The starting design is an antibody Fv, one heavy-chain and one light-chain variable domain, posed against a DUF4377 domain-containing protein from Gammaproteobacteria. The structures and the binding outcomes on this page all come from a structure prediction model; nothing here has been measured. Residues are numbered sequentially along each chain as shown.

Target sequence: MKAPLLLCSALLLSACQSTPATETLYIKSQLADCIGVAPMKCMQVRGQPGESWSFFYQQIEGFTFESGYNYELEVSKEQLTDVPADASSVRYQLIKVVSKQADR

Starting design: VH: QVQLVQSGAEVKKPGASVKLSCKASGYTFTDSIIHWVRQAPGQSLEWLGWIMVNNGETQYSQKFQDRVTITRDTSARTSYMELSSLRSGDTAVYFCARTPQYSIEPRLSYWGKGTLVTVSS VL: DIQMTQSPDSLAVSLGERATINCKSSQSLYRSQQKGNALAWYQQKPGQPPKVLIYWASTRASGVPDRFSASGSGTDFTLTISSLQAADVAVYYCHQLNDYPLTFGQGTKVEIK

Here is the predicted structure of the unmutated complex.
Amino acid sequence: MKAPLLLCSALLLSACQSTPATETLYIKSQLADCIGVAPMKCMQVRGQPGESWSFFYQQIEGFTFESGYNYELEVSKEQLTDVPADASSVRYQLIKVVSKQADR
Amino acid sequence: QVQLVQSGAEVKKPGASVKLSCKASGYTFTDSIIHWVRQAPGQSLEWLGWIMVNNGETQYSQKFQDRVTITRDTSARTSYMELSSLRSGDTAVYFCARTPQYSIEPRLSYWGKGTLVTVSS
Amino acid sequence: DIQMTQSPDSLAVSLGERATINCKSSQSLYRSQQKGNALAWYQQKPGQPPKVLIYWASTRASGVPDRFSASGSGTDFTLTISSLQAADVAVYYCHQLNDYPLTFGQGTKVEIK
Repeated sequence: MKAPLLLCSALLLSACQSTPATETLYIKSQLADCIGVAPMKCMQVRGQPGESWSFFYQQIEGFTFESGYNYELEVSKEQLTDVPADASSVRYQLIKVVSKQADR
Repeated sequence: QVQLVQSGAEVKKPGASVKLSCKASGYTFTDSIIHWVRQAPGQSLEWLGWIMVNNGETQYSQKFQDRVTITRDTSARTSYMELSSLRSGDTAVYFCARTPQYSIEPRLSYWGKGTLVTVSS
Repeated sequence: DIQMTQSPDSLAVSLGERATINCKSSQSLYRSQQKGNALAWYQQKPGQPPKVLIYWASTRASGVPDRFSASGSGTDFTLTISSLQAADVAVYYCHQLNDYPLTFGQGTKVEIK
């Protein structure tokens, strides 16, 4: 994980602002059957090569999934505060499509 | 707090269409799945379909798929349900209900108060 | 379609006594992925939308009094009100969320005897 554009530094204490964490997200080329409140389709994601795929029920703002492509994305992951109990406390936004490779 | 505010009562003639609205507040609209469910007078509840707000994907009851269209307007935080070719059997209260997209709990947790649609000649 | 059949259609129970409502599905509601039954119970009072009481066949929703409990698995489910109160006069519905269309039982009207 790499720090975003803004460095927090002791030398600039009064100007320091936190930035959203960023991370790499791998997206499998096909949606899978998953079960939310009722049956639906989910993206399959993992954080590193070699990890098991997990269902991803949320959206990534700025990203449009296209079946048939394996993706490596850089995303920002922002912890939201003061959210209602049944709302997601995490927001994902697309920073960069690192790779988009057709799957046969 | 979650609120679903539905449009007012409608009176229609057979053969017409009706378009009902369901405006959401209290949560991020784009993280929602909006269900539409109707109830004829003195009868049980009947599920019509849902829409996934973030991408517009829909699922319809096969019984209604030729006549029902569910849409949304994310800027207005509103879902719409349109039912065409109305007949007297379509007289019912039409509810919208919201679930979070990421939820796996099998229940419809938040409901609007319903809109009465009356179809009479 | 999964058919949902409730029994009885109506039930008159004295205040403080037990009310029992049964729900039977034409197919199993068990989700192997989540290891639970996709069955909810709702209470509906005249002029109001349904209110969820139970989900996962036996899990009480937040704010629902302890006198409401539910059990069952597969195709057979039960809602119990252990000590009926005046506020419990309503129609009760079971609802399956396992396969489309998402069907409801026909309802059970609970009245004070």

The Fv sits on two neighbouring target loops, I35 to P39 and P84 to A87, with Y57 and Q59 close by. Heavy-chain CDR-H3 does much of the work. R98 forms a salt bridge with target D86, Y102 hydrogen-bonds to the backbone of D86, A87 and S88, S103 pairs backbone to backbone with V37, and I104 packs against G36 and Y57. On the light chain, R31, Q33 and Q34 gather around target I35, while Y100 and L102 cover A38 and P39. Each round below changes one or more residues of the running best.

## Round 1: heavy-chain R107G and light-chain Y100L

With R107G in CDR-H3 and Y100L in CDR-L3, the modelled interaction gets weaker, and the running best stays as it is. R107 only grazes target V37, but Y100 packs on A38 and P39 and hydrogen-bonds to the backbone of P39. Neither new side chain is placed reliably. A possible reason is that leucine, though nonpolar, cannot make tyrosine's hydrogen bond; the effect of R107G is not separated.

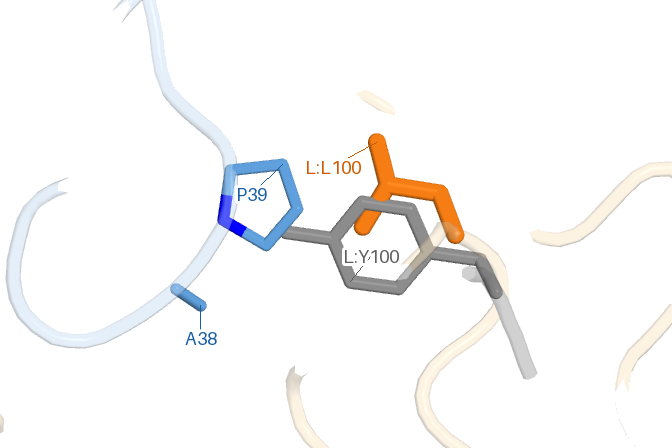
Light-chain Y100L near target residues A38 and P39, with the old side chain in gray, the new one in orange and the target in blue. Dashes in these pictures mark polar contacts in a single prediction; the text goes by what most predictions agree on, which may be fewer bonds.

## Round 2: heavy-chain P106Y and light-chain R31I, L97V and Y100M

This set, P106Y in CDR-H3, R31I in CDR-L1 and L97V and Y100M in CDR-L3, is predicted to weaken binding by a large margin and is not kept. P106 and L97 start with only marginal contact. R31 matters more, packing on target I35 and hydrogen-bonding to the backbone of G36 and V37. The model settles on no dependable position for the replacements. Isoleucine's inability to hydrogen-bond through its side chain may contribute, but four mutations move together.

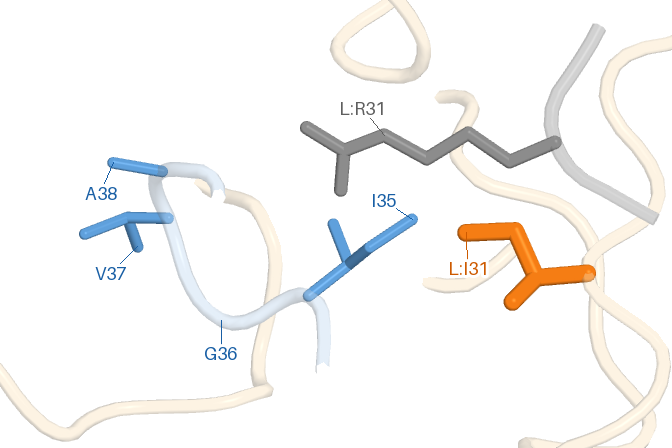
Light-chain R31I beside target residues I35, G36, V37 and A38.

## Round 3: heavy-chain N54Y and P100I, light-chain R31Y and N98L

Together, N54Y in CDR-H2, P100I in CDR-H3, R31Y in CDR-L1 and N98L in CDR-L3 leave predicted binding about level, so the running best is unchanged. Y54 still packs on target Q59, and I100 covers D86 and A87. Y31 swaps its hydrogen bonds to G36 and V37 for one to the backbone of D33, and L98 reaches I35. The whole pose shifts, and heavy-chain Q101 loses its hydrogen bond to the backbone of Y57. Gains and losses appear to offset each other.

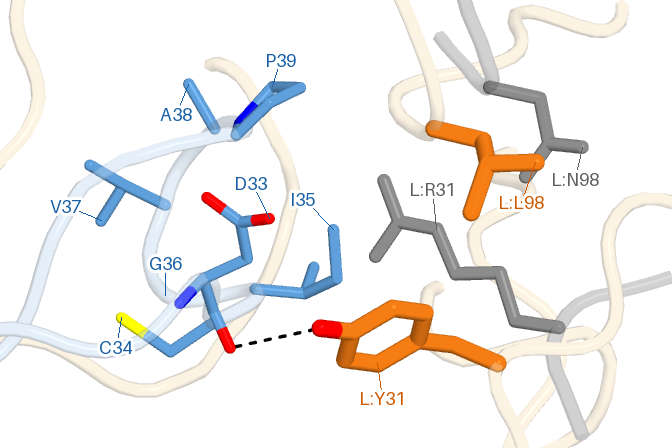
Light-chain R31Y and N98L around target residues D33 to P39.

## Round 4: heavy-chain R98K and P106I

Changing R98 and P106, both in CDR-H3, to lysine and isoleucine is predicted to diminish binding, and neither mutation is carried forward. R98 holds a salt bridge with target D86, whereas P106 merely brushes V37. Lysine keeps the positive charge, so loss of charge cannot be the explanation. The new side chains have no reliable placement, and the contacts do not show which mutation does the harm.

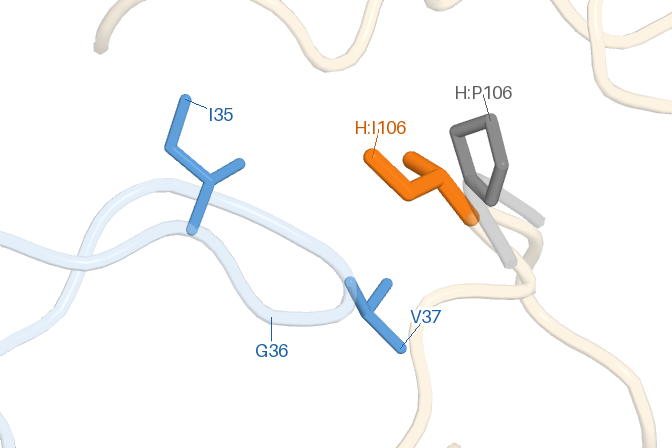
Heavy-chain P106I, laid onto the earlier design's pose, near target residues I35, G36 and V37.

## Round 5: heavy-chain S103T, I104P and S109Y, light-chain Q34N

With S103T, I104P and S109Y in CDR-H3 and Q34N in CDR-L1, the modelled interaction gets stronger, and all four mutations enter the running best. T103 keeps the backbone pairing with target V37, and P104 still packs on Y57 but leaves G36. Y109 covers A85 and D86, where serine made no lasting contact, and N34 trades the I35 backbone for a hydrogen bond to Y57. The pose shifts too, bringing heavy-chain I33 onto V37 and W50 onto A38. The added aromatic surface of Y109 may help, though no single mutation can be credited.

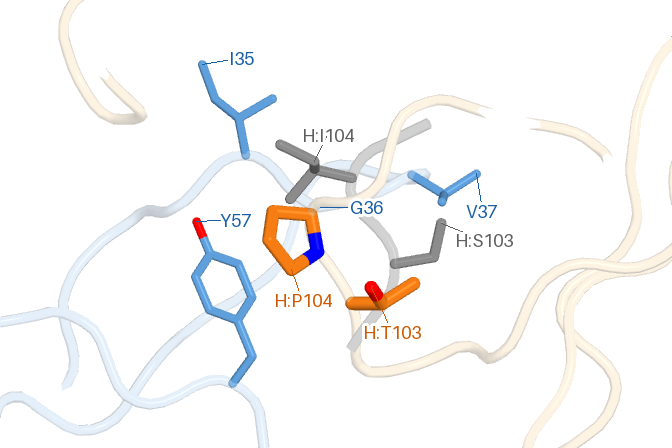
Heavy-chain I104P and S103T near target residues I35, G36, V37 and Y57.

## Round 6: heavy-chain M52Q

M52Q, a lone change in CDR-H2, is predicted to strengthen binding, and Q52 joins the running best. Methionine has only slight contact with target A38; glutamine packs on it. Elsewhere, heavy-chain Y102 now packs on M40, while light-chain Y100 gives up its packing on P39. The firmer contact at A38 is a plausible source of the gain, since the side chain itself becomes more polar rather than greasier.

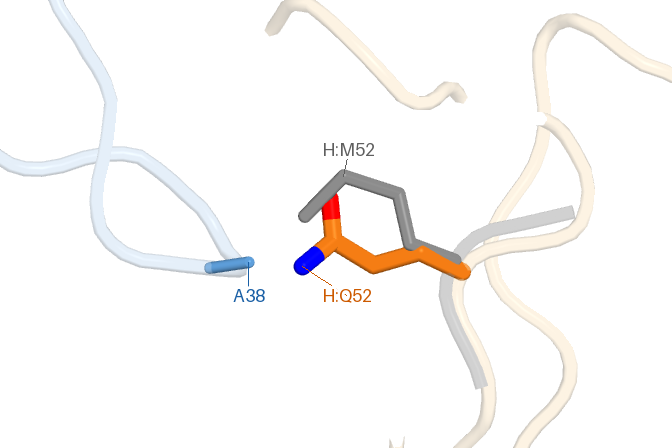
Heavy-chain M52Q beside target residue A38.

## Round 7: heavy-chain Y27F, Q52E, P100R and Y102T

Y27F in CDR-H1, Q52E in CDR-H2 and P100R and Y102T in CDR-H3 are together predicted to diminish binding severely, so the running best stands. Before the change, Q52 packs on target A38, P100 on D86 and Y102 on M40, with Y27 near P84. Afterwards none of the four is confidently positioned. An arginine near D86 might look attractive on charge alone, yet it does not rescue this set. Threonine offers much less surface than tyrosine for covering M40, which may be part of the problem.

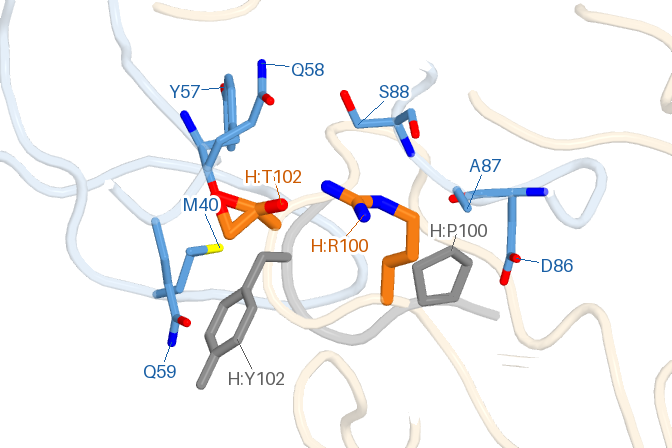
Heavy-chain P100R and Y102T near target residues M40, Y57, Q58, Q59, D86, A87 and S88.

## Round 8: heavy-chain T103M and light-chain Q33W

The pair T103M, in CDR-H3, and Q33W, in CDR-L1, makes the modelled interaction far weaker and is dropped. T103 pairs backbone to backbone with target V37. Q33 is deeply engaged: it hydrogen-bonds to the backbone of D33 and I35 and packs on C34, I35 and F55. Neither replacement has a trustworthy pose. Tryptophan is much bulkier than glutamine and less polar, so it may suit this site poorly, but the two mutations are not tested apart here.

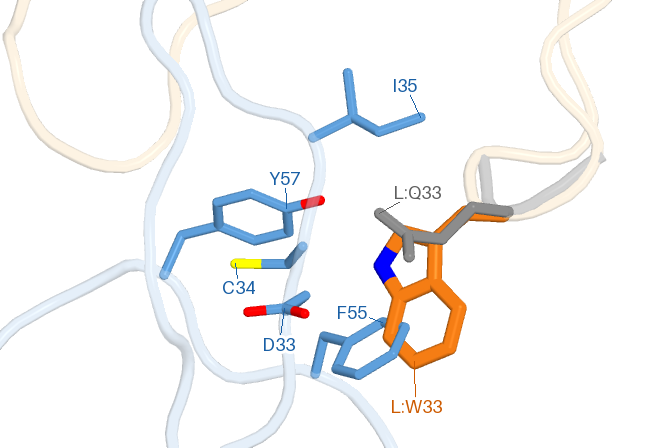
Light-chain Q33W, laid onto the earlier design's pose, near target residues D33, C34, I35, F55 and Y57.

## Round 9: heavy-chain P104I and light-chain N34L

Putting isoleucine back at CDR-H3 position 104 and leucine at CDR-L1 position 34 is predicted to weaken binding greatly; P104 and N34 remain. Both new side chains still pack on target Y57, so the contact is not simply lost. What disappears is N34's hydrogen bond to Y57, along with light-chain Q33's packing on I35. Leucine's nonpolar side chain cannot replace that hydrogen bond, a likely part of the cost, although P104I may add its own.

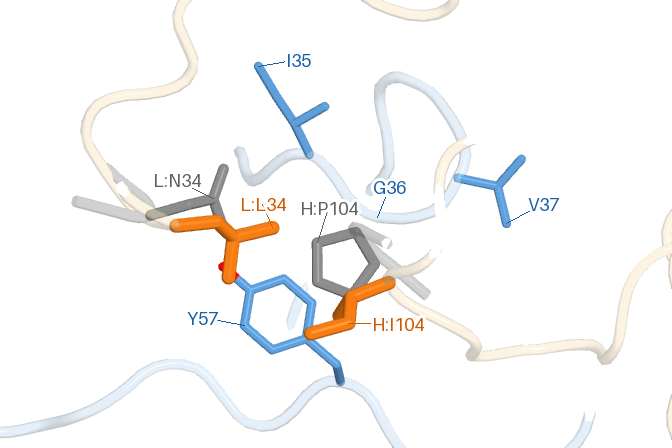
Heavy-chain P104I and light-chain N34L near target residues I35, G36, V37 and Y57.

## Round 10: heavy-chain T99N, P100S, Y102P and T103R

Four CDR-H3 mutations, T99N, P100S, Y102P and T103R, leave the modelled interaction much weaker, and none is retained. In the running best, T99 packs on target V37, P100 on D86 and Y102 on M40, while T103 pairs with the V37 backbone. The altered loop has no well-defined placement. Proline has far less surface than tyrosine to lay against M40, one possible factor among four simultaneous changes.

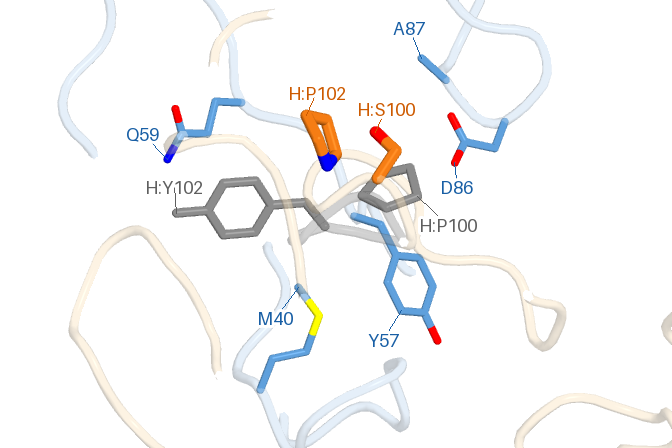
Heavy-chain Y102P and P100S, laid onto the earlier design's pose, near target residues M40, Y57, Q59, D86 and A87.

## Round 11: heavy-chain P100N

On its own, P100N in CDR-H3 is predicted to diminish binding by a wide margin, and P100 stays. Locally the contacts look richer: N100 hydrogen-bonds to target D86 through its own backbone and packs on both D86 and A87. Nearby, however, heavy-chain Y102 leaves M40 and Y109 leaves D86. The size of the drop is not obvious from these contacts. The likeliest reading is that a polar side chain fits worse here than proline's nonpolar one.

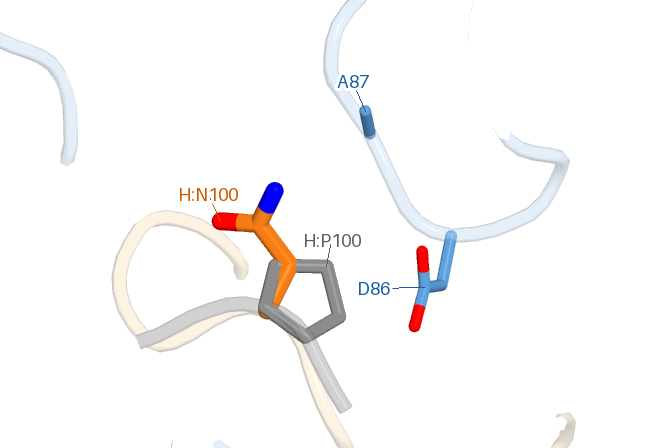
Heavy-chain P100N beside target residues D86 and A87.

## Round 12: heavy-chain W50Y and T99S

W50Y in CDR-H2 and T99S in CDR-H3 are predicted to boost binding as a pair, and both pass into the running best. Y50 packs on target A38 just as W50 does, and S99 stays on V37 as T99 does. Each new side chain is smaller but similar in character, aromatic at 50 and hydroxyl-bearing at 99. The listed contacts do not account for the improvement, nor do they show which mutation brings it.

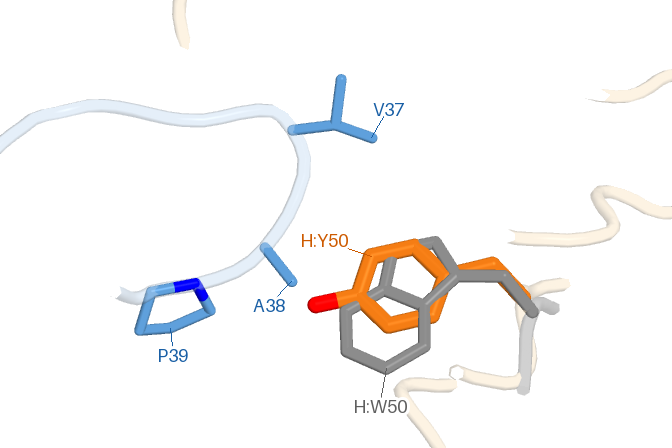
Heavy-chain W50Y near target residues V37, A38 and P39.

## Round 13: light-chain S62K

S62K, in CDR-L2, leaves predicted binding essentially unchanged, so S62 is retained. Serine makes only glancing contact with target A85, while the longer lysine packs on it. Alanine offers no charge for lysine to pair with, which may be why the extra contact brings no visible benefit.

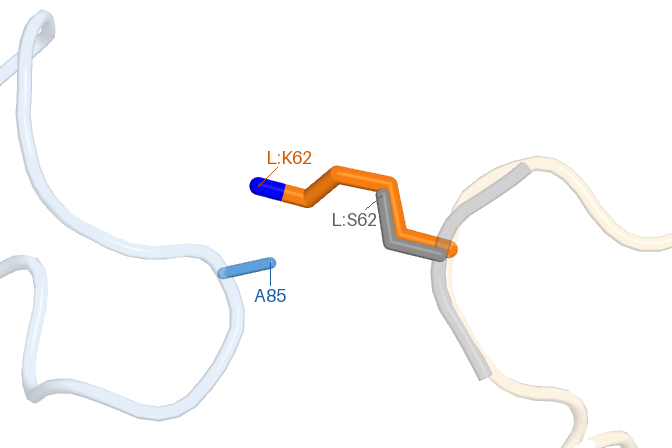
Light-chain S62K beside target residue A85.

## Round 14: heavy-chain D31T, light-chain T59K, N98L and Y100F

D31T in CDR-H1, T59K in CDR-L2 and N98L and Y100F in CDR-L3 together produce no clear shift in predicted binding, and the running best is kept. Positions 31, 59 and 98 have no steady contact with the target before or after. Y100 does: it hydrogen-bonds to the backbone of V37, and phenylalanine, lacking the hydroxyl, only skims that residue. Heavy-chain R98 gains packing on P84 as Y102 leaves M40. In this pose, the hydrogen bond from Y100 seems dispensable.

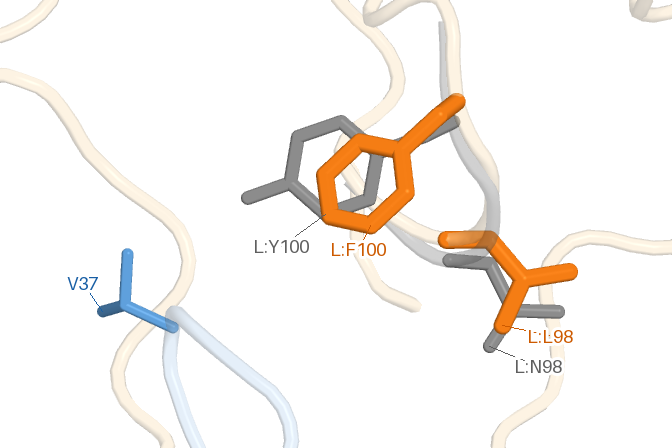
Light-chain Y100F and N98L near target residue V37.

## Round 15: light-chain L102F

Predicted binding holds about steady with L102F in CDR-L3, and L102 remains. Leucine has no lasting target contact in the running best, and phenylalanine just reaches V37. Around it, heavy-chain I33 leaves A38, Y102 leaves M40 and light-chain Y100 loses its hydrogen bond to the V37 backbone. Why these losses cost so little is not clear from the contacts.

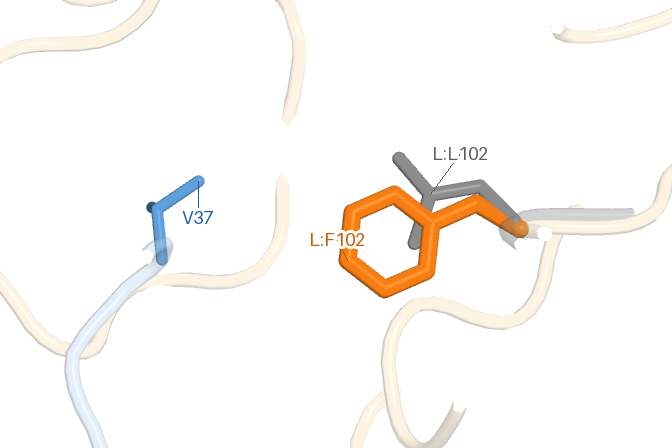
Light-chain L102F beside target residue V37.

## Round 16: light-chain N34V

N34V, a single change in CDR-L1, is predicted to weaken binding, so N34 stays in place. Asparagine hydrogen-bonds to target Y57; valine packs on the same tyrosine. Light-chain Q33 also loses its hydrogen bond to the backbone of D33, while heavy-chain R107 gains one to the backbone of A85. The simplest inference is that Y57 is better served by a polar partner than by a nonpolar one.

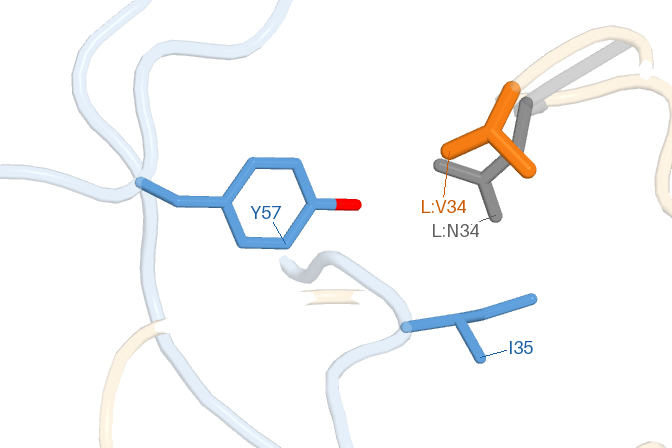
Light-chain N34V near target residues I35 and Y57.

## Round 17: heavy-chain R107I and light-chain Q33K

With R107I in CDR-H3 and Q33K in CDR-L1, the modelled interaction becomes far weaker, and both mutations are discarded. R107 packs on target D86, but isoleucine makes no steady contact. K33 hydrogen-bonds to Q44, pairs backbone to backbone with F55 and packs on F55, yet it abandons D33, C34 and I35. Light-chain R31 also leaves I35. Losing a positive side chain beside acidic D86 may hurt, as may the loss of Q33's contacts; the pair does not separate them.

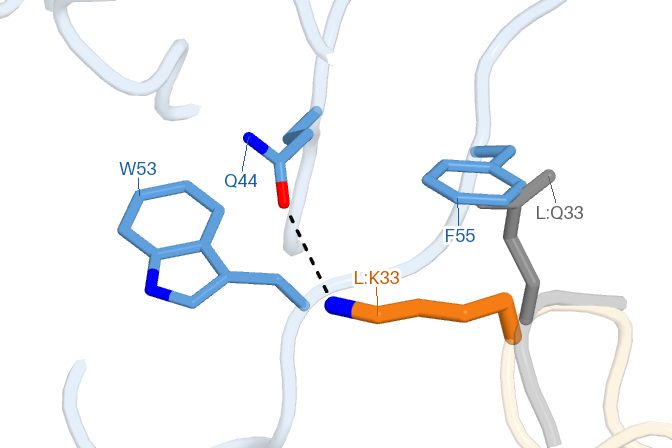
Light-chain Q33K, with the old binder laid onto the new pose, near target residues Q44, W53 and F55.

## Round 18: heavy-chain Y102M

Y102M in CDR-H3 makes no appreciable difference to predicted binding, and Y102 is kept. Both tyrosine and methionine pack on target M40, although heavy-chain I33 drops its contact with A38. Methionine is nonpolar and long enough to maintain the contact, which probably explains why it is tolerated.

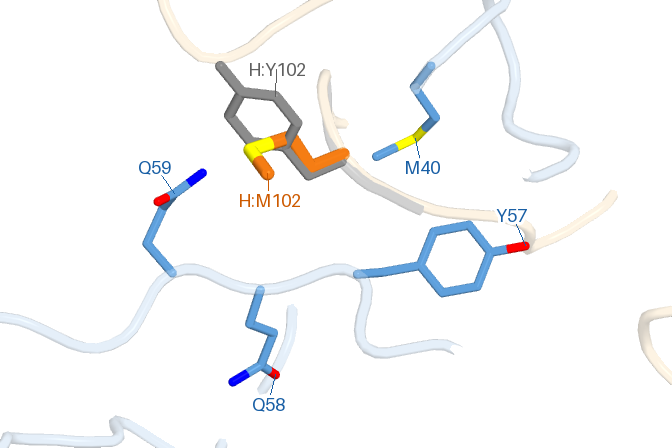
Heavy-chain Y102M near target residues M40, Y57, Q58 and Q59.

## The best design and what this target wants

The overall best is the design reached in round 12. It carries heavy-chain W50Y, M52Q, T99S, S103T, I104P and S109Y and light-chain Q34N, and is predicted to bind far better than the start. Confidence in its modelled interface is moderate.

Final design: VH: QVQLVQSGAEVKKPGASVKLSCKASGYTFTDSIIHWVRQAPGQSLEWLGYIQVNNGETQYSQKFQDRVTITRDTSARTSYMELSSLRSGDTAVYFCARSPQYTPEPRLYYWGKGTLVTVSS VL: DIQMTQSPDSLAVSLGERATINCKSSQSLYRSQNKGNALAWYQQKPGQPPKVLIYWASTRASGVPDRFSASGSGTDFTLTISSLQAADVAVYYCHQLNDYPLTFGQGTKVEIK

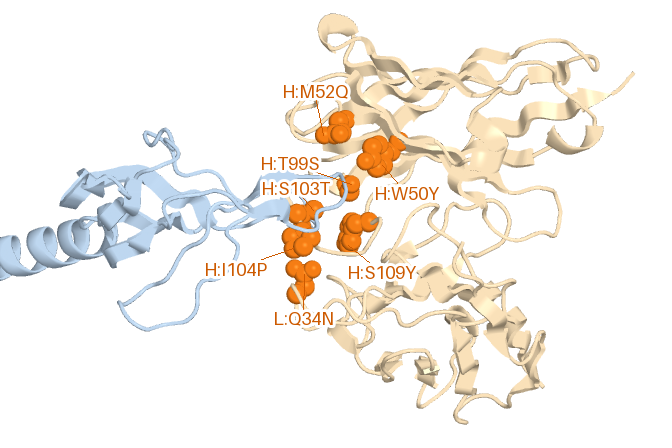
The whole final complex, with the target in pale blue, the binder in pale orange and the side chains that differ from the start shown as orange spheres.

The predictions favor a binder that covers the nonpolar I35 to P39 loop while gripping D86 and Y57. On the heavy chain, Y50 and Q52 pack on A38, and S99 and T103 meet V37. Position 100 favors a nonpolar side chain: proline is best supported, isoleucine passes within a neutral set, and asparagine alone is strongly unfavorable. Arginine and serine there appear only in failing groups. Position 102 accepts tyrosine or methionine against M40, while threonine and proline occur only in sets that fare far worse.

Around D86, the best design uses R98 for a salt bridge and R107, Y109 and Y110 for packing. Keeping both arginines is the cautious choice, though their replacements are never tested alone. P104 packs on Y57, and returning it to isoleucine coincides with a large predicted loss, shared with N34L.

On the light chain, N34 is the clearest lesson: a polar side chain that hydrogen-bonds to Y57 is favored over a nonpolar one. Q33 reaches D33, C34, I35 and F55, and both sets that replace it fall far behind, so glutamine is the safer choice. Light-chain positions 62 and 102 tolerate the changes tried, and Y100 tolerates phenylalanine in the later pose, so they look like weaker levers. Above all, a new contact is not a gain in itself: P100N adds contacts at D86 and is still predicted to bind much less well.